# Side-chain swaps in a minibinder against a bacterial DUF924 domain-containing protein

Target, DUF924 domain-containing protein: MKTAADILEFWFSDRVKARWFNSTAEFDAEIITQFGDTSEMLATAPFPHSTWGTDPDSALALIIALDQFPRNMFRGAAEAFQWDALSLGVAASMIDDGWDMEIPAARRAFVYMPFMHAEDLAAQNRCVELSGSRFEDGGSTLRHAKAHRDVIEQFGRFPHRNATLGRESTREEREFLKRGGYDPS

Starting binder: RELSEKALGAIRGNLSEEKAEELISLLERAADGDEEAAEKLARFMRENAQAFRNQELQYEVAYFMFKNI

Predicted complex (target, then binder):
């Protein structure tokens, strides 16, 4: 089992930062090998008496293990999204306690990622609000948050997930996908 | 600490009456510092993993546990 510190040292290293939005099969396999058992444990028996969620850093590590790692571990499968609501609950609770503001600005966007990934307009609106008011990164996170919200506002869900989730696309969603619309996955 | 109406609705809507009351009891006792209840809660979630695929249940339980346990 890995620690919260192990996750943070890994995820925020310069080497790994280069892969956040440009993964490879080798990087996916690296995450499976190092953290797969840890993410599974956290999702199926989350944090009774644990050192996870006892401070802002350990809460951030928990969110990464539930929100980010599954996207590497289960790429192309429904399981990539299976713990999104769990991570969202952690993030929402952490934010309500003001712990997001104790996370360095360079890392803070990952506290908000579960909101950006939610197929729920209220969560999307919250992500835009947080991204616009809680830190500065040249507007990058805010732009992505607005783009994600536009999709949920239009369709109520992310059409790019339909095939993976076994959901039939509507005519409007098929036209959106054909035009190469924003892929928020 | 007390479960919100949303959390109670999610629990009762996704589990049998017996399992829902067991989960509610475990969550509330763990929030009061009962370490045995916290360990039983972890086991409960593993044994009822299918129910915990429901997103609303996931969210509400995660929120409560993080806030109170």
């Amino acid at each position: 089992m890995k620690t919260a510190a192990d996750i943070l040292e890994f995820w925020f290293s310069d080497r790994v930062k280069a892969r956040w939005f440009n993964s490879t099969a080798e990087f996916d396999a690296e995450i499976i090998t190092q953290f797969g058992d840890t993410s599974e444990m956290l999702a199926t028996a989350p944090f009774p008496h644990s050192t996870w969620g006892t401070d802002p850093d350990s809460a951030l590590a928990l969110i990464i293990a539930l929100d980010q790692f599954p996207r590497n571990m289960f790429r192309g499968a429904a399981e990539a999204f299976q713990w999104d609501a769990l991570s969202l609950g952690v993030a929402a609770s952490m934010i309500d306690d003001g712990w997001d503001m104790e996370i360095p600005a360079a890392r803070r966007a990952f506290v908000y990622m579960p909101f950006m990934h939610a197929e729920d307009l209220a969560a999307q609106n919250r992500c835009v609000e947080l991204s616009g008011s809680r830190f500065e990164d040249g507007g990058s996170t805010l732009r992505h948050a607005k783009a994600h919200r536009d999709v949920i506002e239009q369709f109520g869900r992310f059409p790019h997930r339909n095939a993976t989730l076994g959901r039939e696309s509507t005519r409007e969603e098929r036209e959106f996908l054909k035009r190469g619309g924003y892929d928020p996955s | 600490r007390e479960l919100s109406e949303k959390a109670l609705g999610a629990i009762r809507g996704n589990l049998s009456e017996e399992k829902a009351e067991e989960l509610i009891s475990l969550l509330e006792r763990a929030a009061d510092g009962d370490e045995e209840a916290a360990e039983k809660l972890a086991r409960f979630m593993r044994e009822n993993a299918q129910a915990f695929r429901n997103q609303e249940l996931q969210y509400e339980v995660a929120y409560f546990m993080f806030k109170n346990i």

All structures and changes in binding were predicted computationally, and none was confirmed by measurement.

## Tyr59→Leu

Binder Tyr59, on helix 4, packed against target Leu88, Gly89 and Ala92. Predicted affinity fell after the swap, and the starting design remained the incumbent. Leucine touched Ala85 and Leu88 but no longer Gly89 or Ala92, suggesting that it covered this stretch of target helix less well than a flat ring.

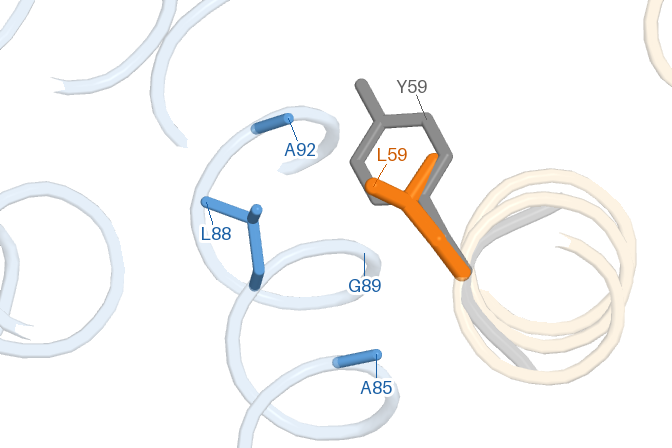
Tyr59→Leu beside target Leu88, Gly89 and Ala92, with the old side chain gray, the new one orange and target residues blue. Throughout, dashed lines are the polar contacts of just the one model drawn; the description keeps to bonds found in a majority of the models.

## Tyr63→His

One helical turn along, binder Tyr63 lay against target Gly89, Ala92, Ser93 and Asp96 and hydrogen-bonded to Asp96. Histidine was predicted to be strongly detrimental to binding. It kept the hydrogen bond but lost the packing against Asp96, so the smaller, more polar ring probably filled the site poorly.

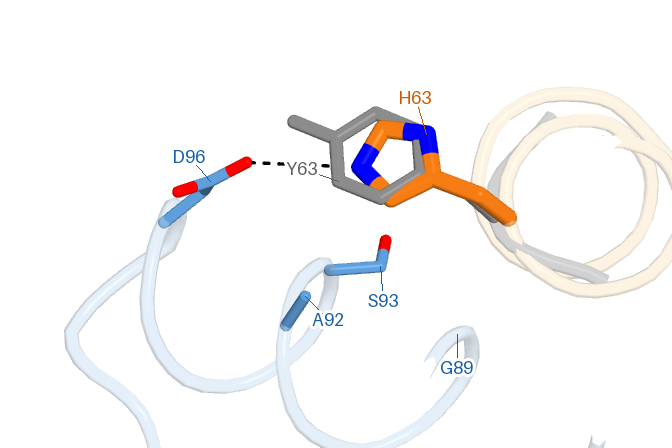
Tyr63→His with target Ala92, Ser93 and Asp96.

## Phe66→Tyr

Binder Phe66, late in helix 4, sat among target Gly53, Ala59, Val90, Ser93, Met94 and Trp99. With tyrosine, the modelled interface became stronger, and this mutant became the incumbent. The ring now contacted Gly53, Leu62 and Val90, and the residue's backbone hydrogen-bonded to Ser93. The hydroxyl had no evident partner, so the gain may have come from a different seating of the ring.

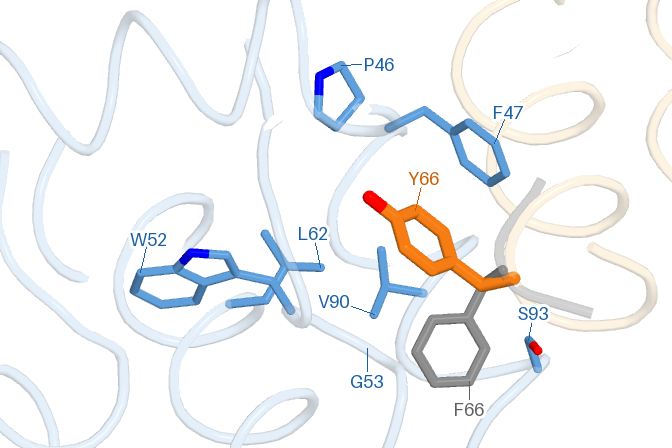
Phe66→Tyr among target Gly53, Leu62, Val90 and Ser93.

## Tyr63→Phe

This swap removed the hydroxyl from binder Tyr63, which hydrogen-bonded to target Asp96 and packed along Gly89, Ala92 and Ser93. The mutant was predicted to be an inferior binder. Phenylalanine touched only Ala92 and Ser93, and a new salt bridge from binder Lys67 to Asp96 apparently did not compensate for the lost bond and packing.

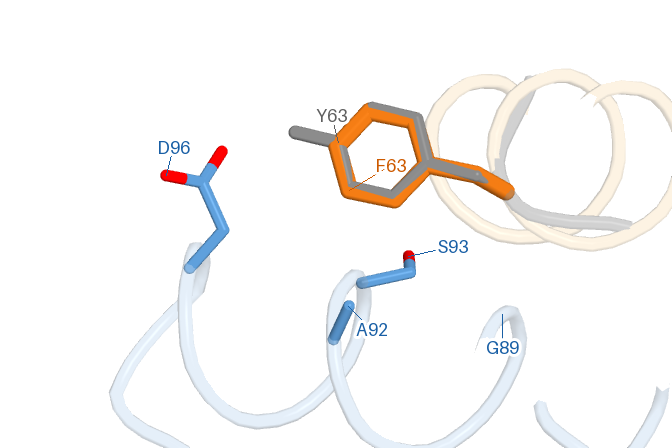
Tyr63→Phe with target Gly89, Ala92, Ser93 and Asp96.

## Gln58→Lys

Binder Gln58, on helix 4, packed against target Ala85 and Leu86 and hydrogen-bonded to the backbone of Gln82 and Leu86. According to the model, lysine greatly decreased binding. It kept the packing and the bond to Gln82 but lost the bond to Leu86. A likely cost was placing a positive charge against a nonpolar patch.

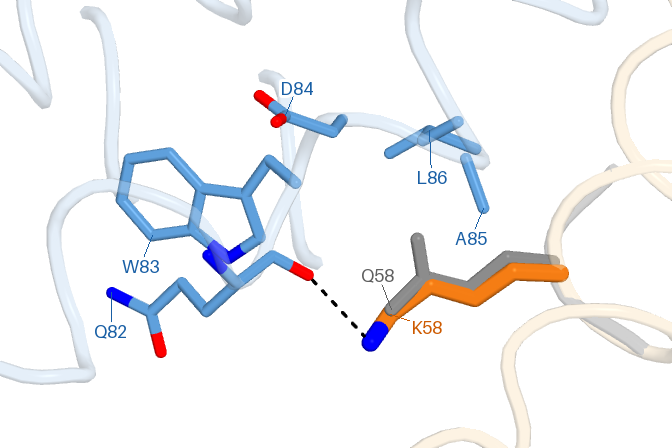
Gln58→Lys near target Gln82, Ala85 and Leu86.

## Gln58→Met

Here binder Gln58, with its hydrogen bonds to the target backbone at Gln82 and Leu86, was replaced by a nonpolar residue of similar length. Predicted affinity improved, and the mutant, carrying Met58 + Tyr66, became the incumbent. Methionine packed against Ala85 and Leu86 and made neither bond. Those bonds may not have repaid the cost of shielding a polar amide from water.

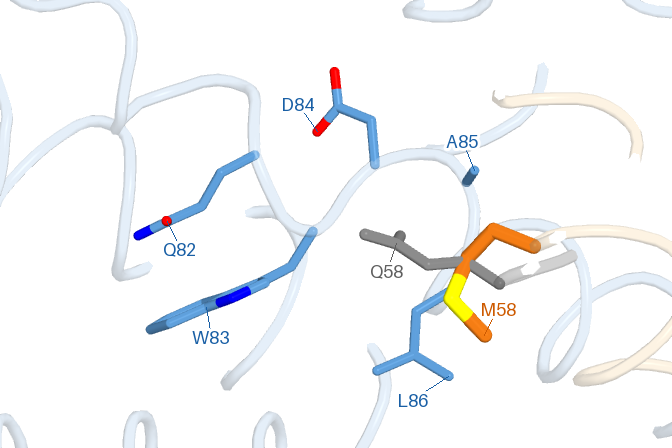
Gln58→Met near target Gln82, Ala85 and Leu86.

## Gln55→Lys

Binder Gln55, early in helix 4, rested against target Ala85. The swap was predicted to be neutral for binding and was not kept. Lysine preserved that contact and added a salt bridge to target Glu119. At the edge of the interface, such a pair probably gains little over leaving both charges in water.

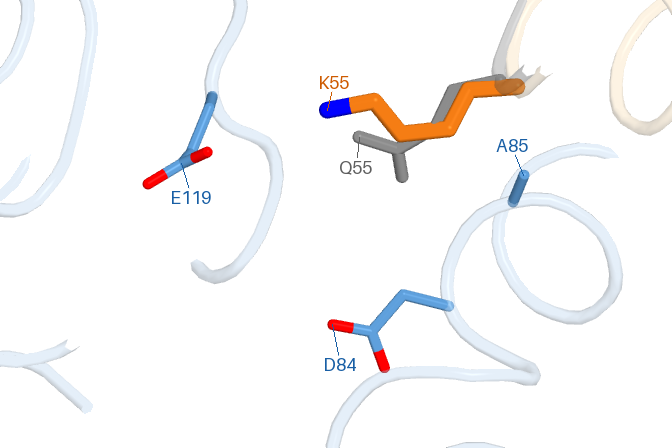
Gln55→Lys with target Ala85 and Glu119.

## Met58→Gly

Binder Met58 covered target Ala85 and Leu86. Without its side chain, the modelled interface was neither clearly stronger nor weaker, and methionine stayed. Glycine only grazed those residues, and the binder shifted: its Arg53 hydrogen-bonded to target Gln82 and its Arg46 packed against Thr44, while its backbone bonds to Ser93 disappeared. The new contacts may have offset the losses, or avoiding a polar group at position 58 may have mattered more than filling the space.

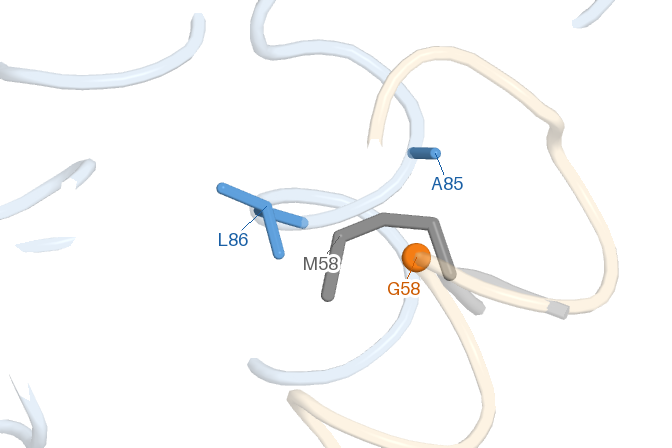
Met58→Gly beside target Ala85 and Leu86.

## Tyr63→Met

In the incumbent, binder Tyr63 packed against target Ala92, Ser93 and Asp96 and still hydrogen-bonded to Asp96. With methionine installed, the design was predicted to be a far poorer binder. The model could not place it reliably on the target, so no new contacts could be assigned. A flexible chain was presumably a poor substitute for the rigid ring.

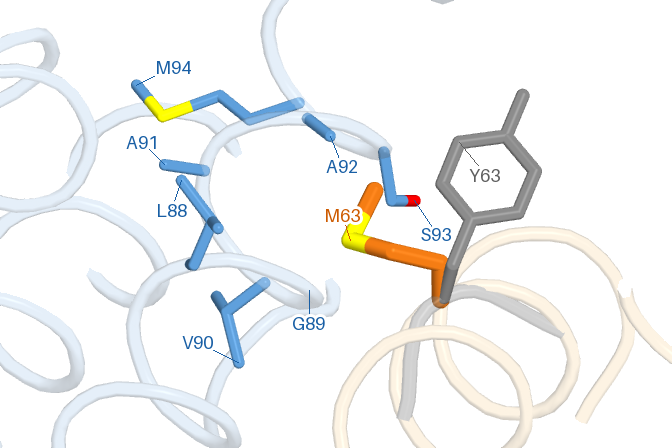
Tyr63→Met, laid onto the earlier design's pose, near target Gly89, Ala92 and Ser93.

## Tyr66→Leu

Binder Tyr66 contacted target Phe47, Gly53, Leu62 and Val90, with its backbone bonded to Ser93. In the model, leucine decreased binding. It remained well surrounded, by Phe47, Gly53, Val90, Ser93 and Met94, but lost Leu62 and the backbone bond. Binder Ala38 and Ile69 also left target Pro48, suggesting that the shorter side chain seated the binder differently.

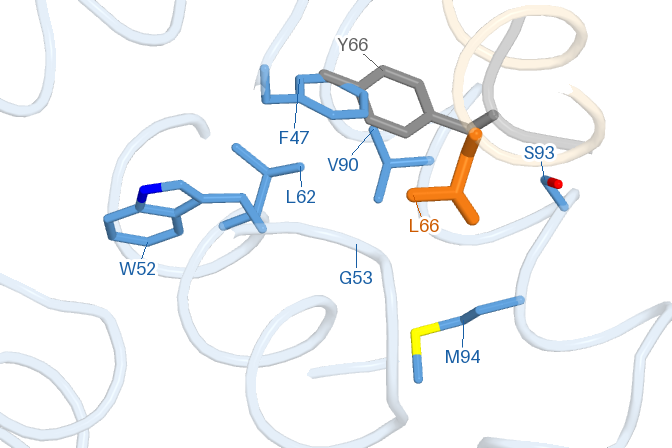
Tyr66→Leu among target Phe47, Gly53, Leu62, Val90 and Met94.

## Tyr66→His

This swap put a smaller polar ring in place of binder Tyr66, between target Phe47, Gly53, Leu62 and Val90. Computed affinity was reduced. Histidine hydrogen-bonded to Ser93 and the backbone of Gly53 and touched Val90, Met94 and Trp99, but lost Phe47 and Leu62. Its hydrogen bonds apparently could not replace tyrosine's fit in a largely nonpolar pocket.

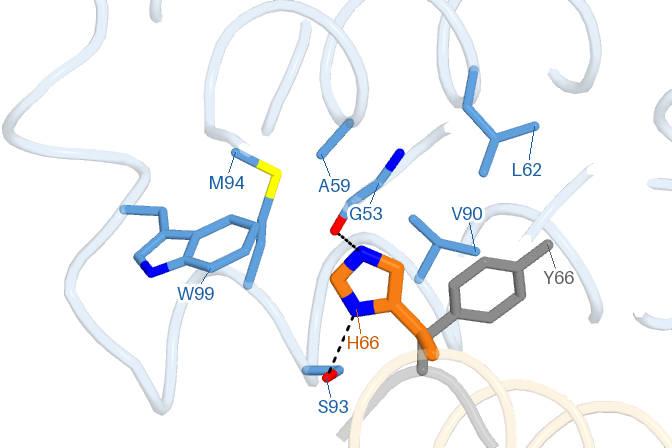
Tyr66→His with target Gly53, Leu62, Ser93, Met94 and Trp99.

## Glu39→Lys

Binder Glu39, on helix 3, leaned against target His49. The charge reversal was predicted to be neutral and was not carried forward. Lysine made no lasting contact with the target, and binder Ala38 and Ile69 lost Pro48, which implied that these contacts with the target loop contributed little.

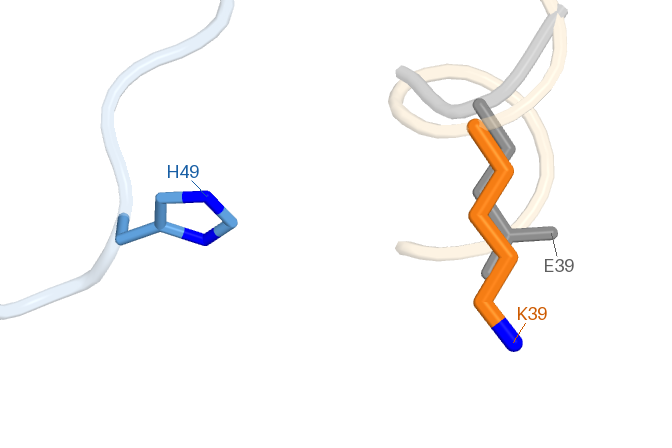
Glu39→Lys near target His49.

## Tyr63→Phe in the Met58 + Tyr66 background

The hydroxyl was again removed from binder Tyr63, which bonded to target Asp96 and packed against Ala92 and Ser93. The modelled interface stayed about as strong as the incumbent's, and tyrosine was retained. Binder Lys67 again formed a salt bridge to Asp96, but this time phenylalanine also packed against Asp96. That may explain the difference from the earlier mutant, and it suggested that the hydroxyl's value depended on context.

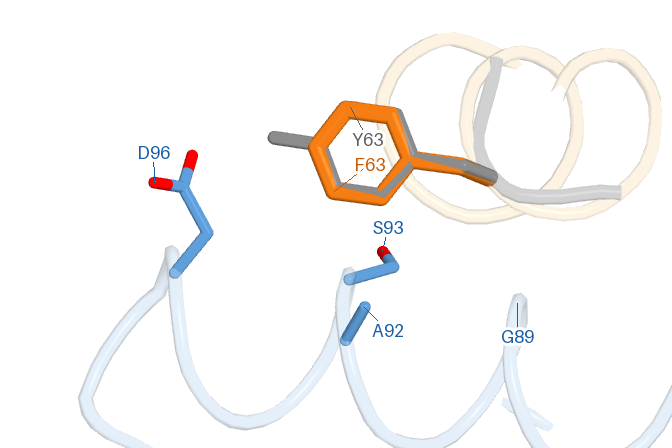
Tyr63→Phe in the Met58 + Tyr66 background, with target Ala92, Ser93 and Asp96.

## Arg46→Lys

Binder Arg46, on helix 3, only brushed target Thr44. The lysine mutant was predicted to be an equivalent binder and was not adopted. Its contact with Thr44 was just as marginal, consistent with a charge-preserving swap at the rim of the interface.

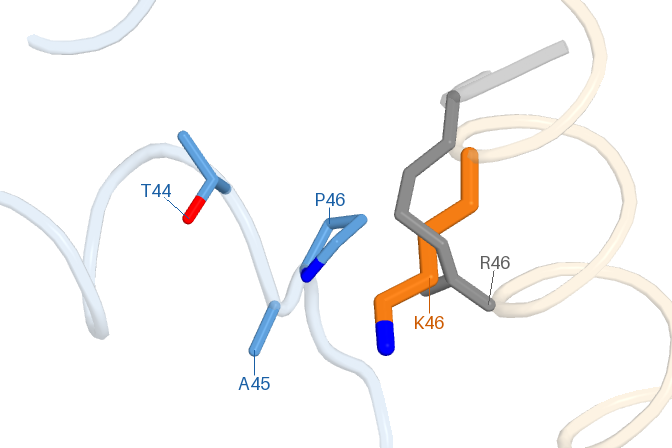
Arg46→Lys near target Thr44.

## Met65→Ala

Binder Met65, on helix 4, packed against target Phe47. According to the model, alanine left binding essentially unaffected, and the incumbent stood. Alanine still touched Phe47, so the longer side chain was probably dispensable. Binder Tyr66 gained a contact with Pro46 and lost its backbone bond to Ser93, suggesting that this bond was not essential either.

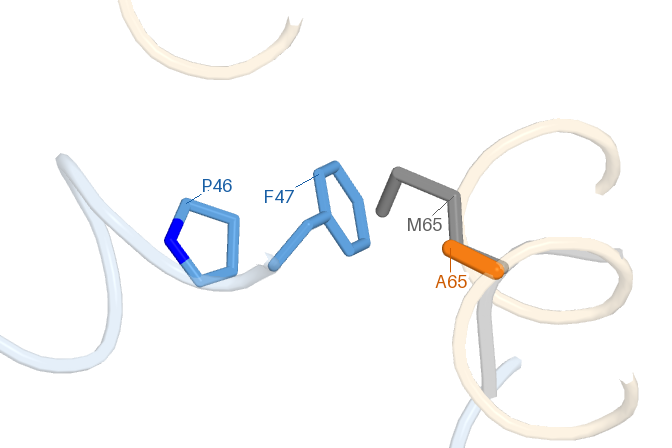
Met65→Ala beside target Pro46 and Phe47.

## Tyr63→Leu

A branched aliphatic side chain replaced binder Tyr63 over target Ala92, Ser93 and Asp96. Predicted affinity dropped sharply. Leucine touched Ala92 and Ser93 but not Asp96, and binder Lys67 lost its packing against Ser93 and Asp97. As with methionine, hydrophobicity without a flat ring appeared insufficient.

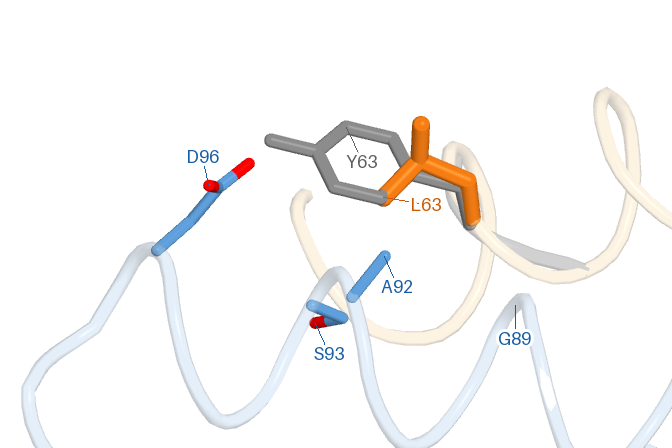
Tyr63→Leu with target Ala92, Ser93 and Asp96.

## Tyr66→Phe

This swap restored the starting residue in place of binder Tyr66, which touched target Phe47, Gly53, Leu62 and Val90. It was predicted to be detrimental to binding. Phenylalanine kept those contacts and added Ala59, Ser93, Met94 and Trp99, while the backbone bonds from binder residues 66 and 67 to Ser93 were lost. The contacts did not fully explain the result, but tyrosine was now favored over phenylalanine in both backgrounds.

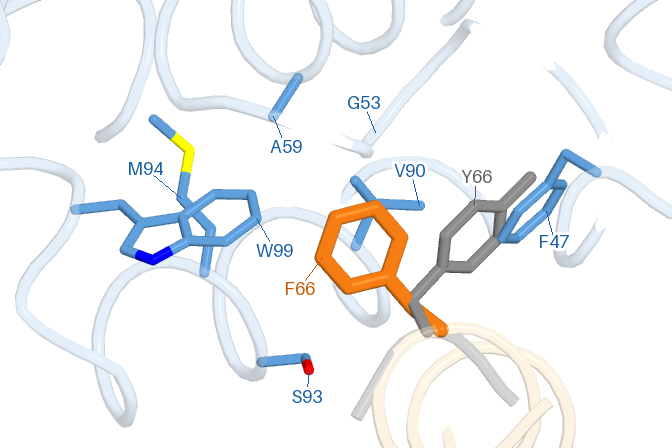
Tyr66→Phe among target Phe47, Ala59, Val90, Met94 and Trp99.

## Tyr63→Trp

A larger aromatic replaced binder Tyr63 against target Ala92, Ser93 and Asp96. The modelled interface became much weaker. Tryptophan touched Ala92 and Ser93 but neither packed against nor bonded to Asp96. The fused ring system was probably too bulky, or the wrong shape, to sit as tyrosine did.

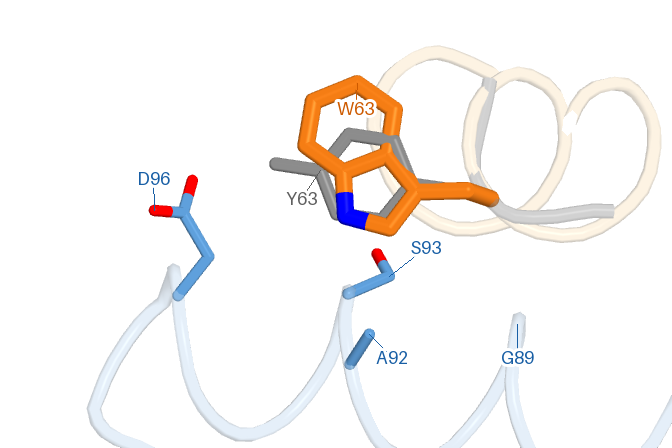
Tyr63→Trp with target Ala92, Ser93 and Asp96.

## The final design

The best design carried Gln58→Met + Phe66→Tyr. Its interface was modelled with confidence, and it was predicted to bind better than the starting design.

Final binder: RELSEKALGAIRGNLSEEKAEELISLLERAADGDEEAAEKLARFMRENAQAFRNQELMYEVAYFMYKNI

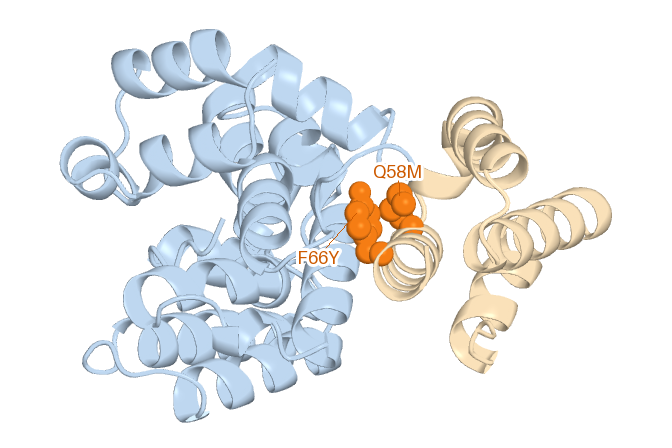
The final complex, with the target pale blue, the binder pale orange and the side chains of Met58 and Tyr66 as orange spheres.

## What the predictions favor

The modelled interface rested on binder helix 4 lying along the target helix from Ala85 to Asp97, with tyrosines favored at binder positions 59, 63 and 66. Position 63, over target Ala92, Ser93 and Asp96, appeared to need a six-membered aromatic ring: phenylalanine matched tyrosine in one background and fell short in the other, while histidine, methionine, leucine and tryptophan were all heavily penalized. At position 66, in the pocket lined by target Phe47, Gly53, Leu62 and Val90, tyrosine outperformed phenylalanine, leucine and histidine. At position 59, over target Leu88, Gly89 and Ala92, it outperformed leucine, the only alternative tried.

At binder position 58, beside target Ala85 and Leu86, the predictions favored methionine over glutamine, tolerated glycine with a shifted pose, and strongly disfavored lysine. Binder Ala62, against Leu86 and Gly89, and Lys67, paired with Asp97, also sat in the interface but were not varied. Binder positions 39, 46, 55 and 65 each accepted a swap with little predicted effect.

Overall, the predictions favor keeping the three tyrosines and a nonpolar residue at position 58. They argue against a positive charge at 58, against reshaping the ring at 63, and against assuming that an extra hydrogen bond or salt bridge will strengthen binding.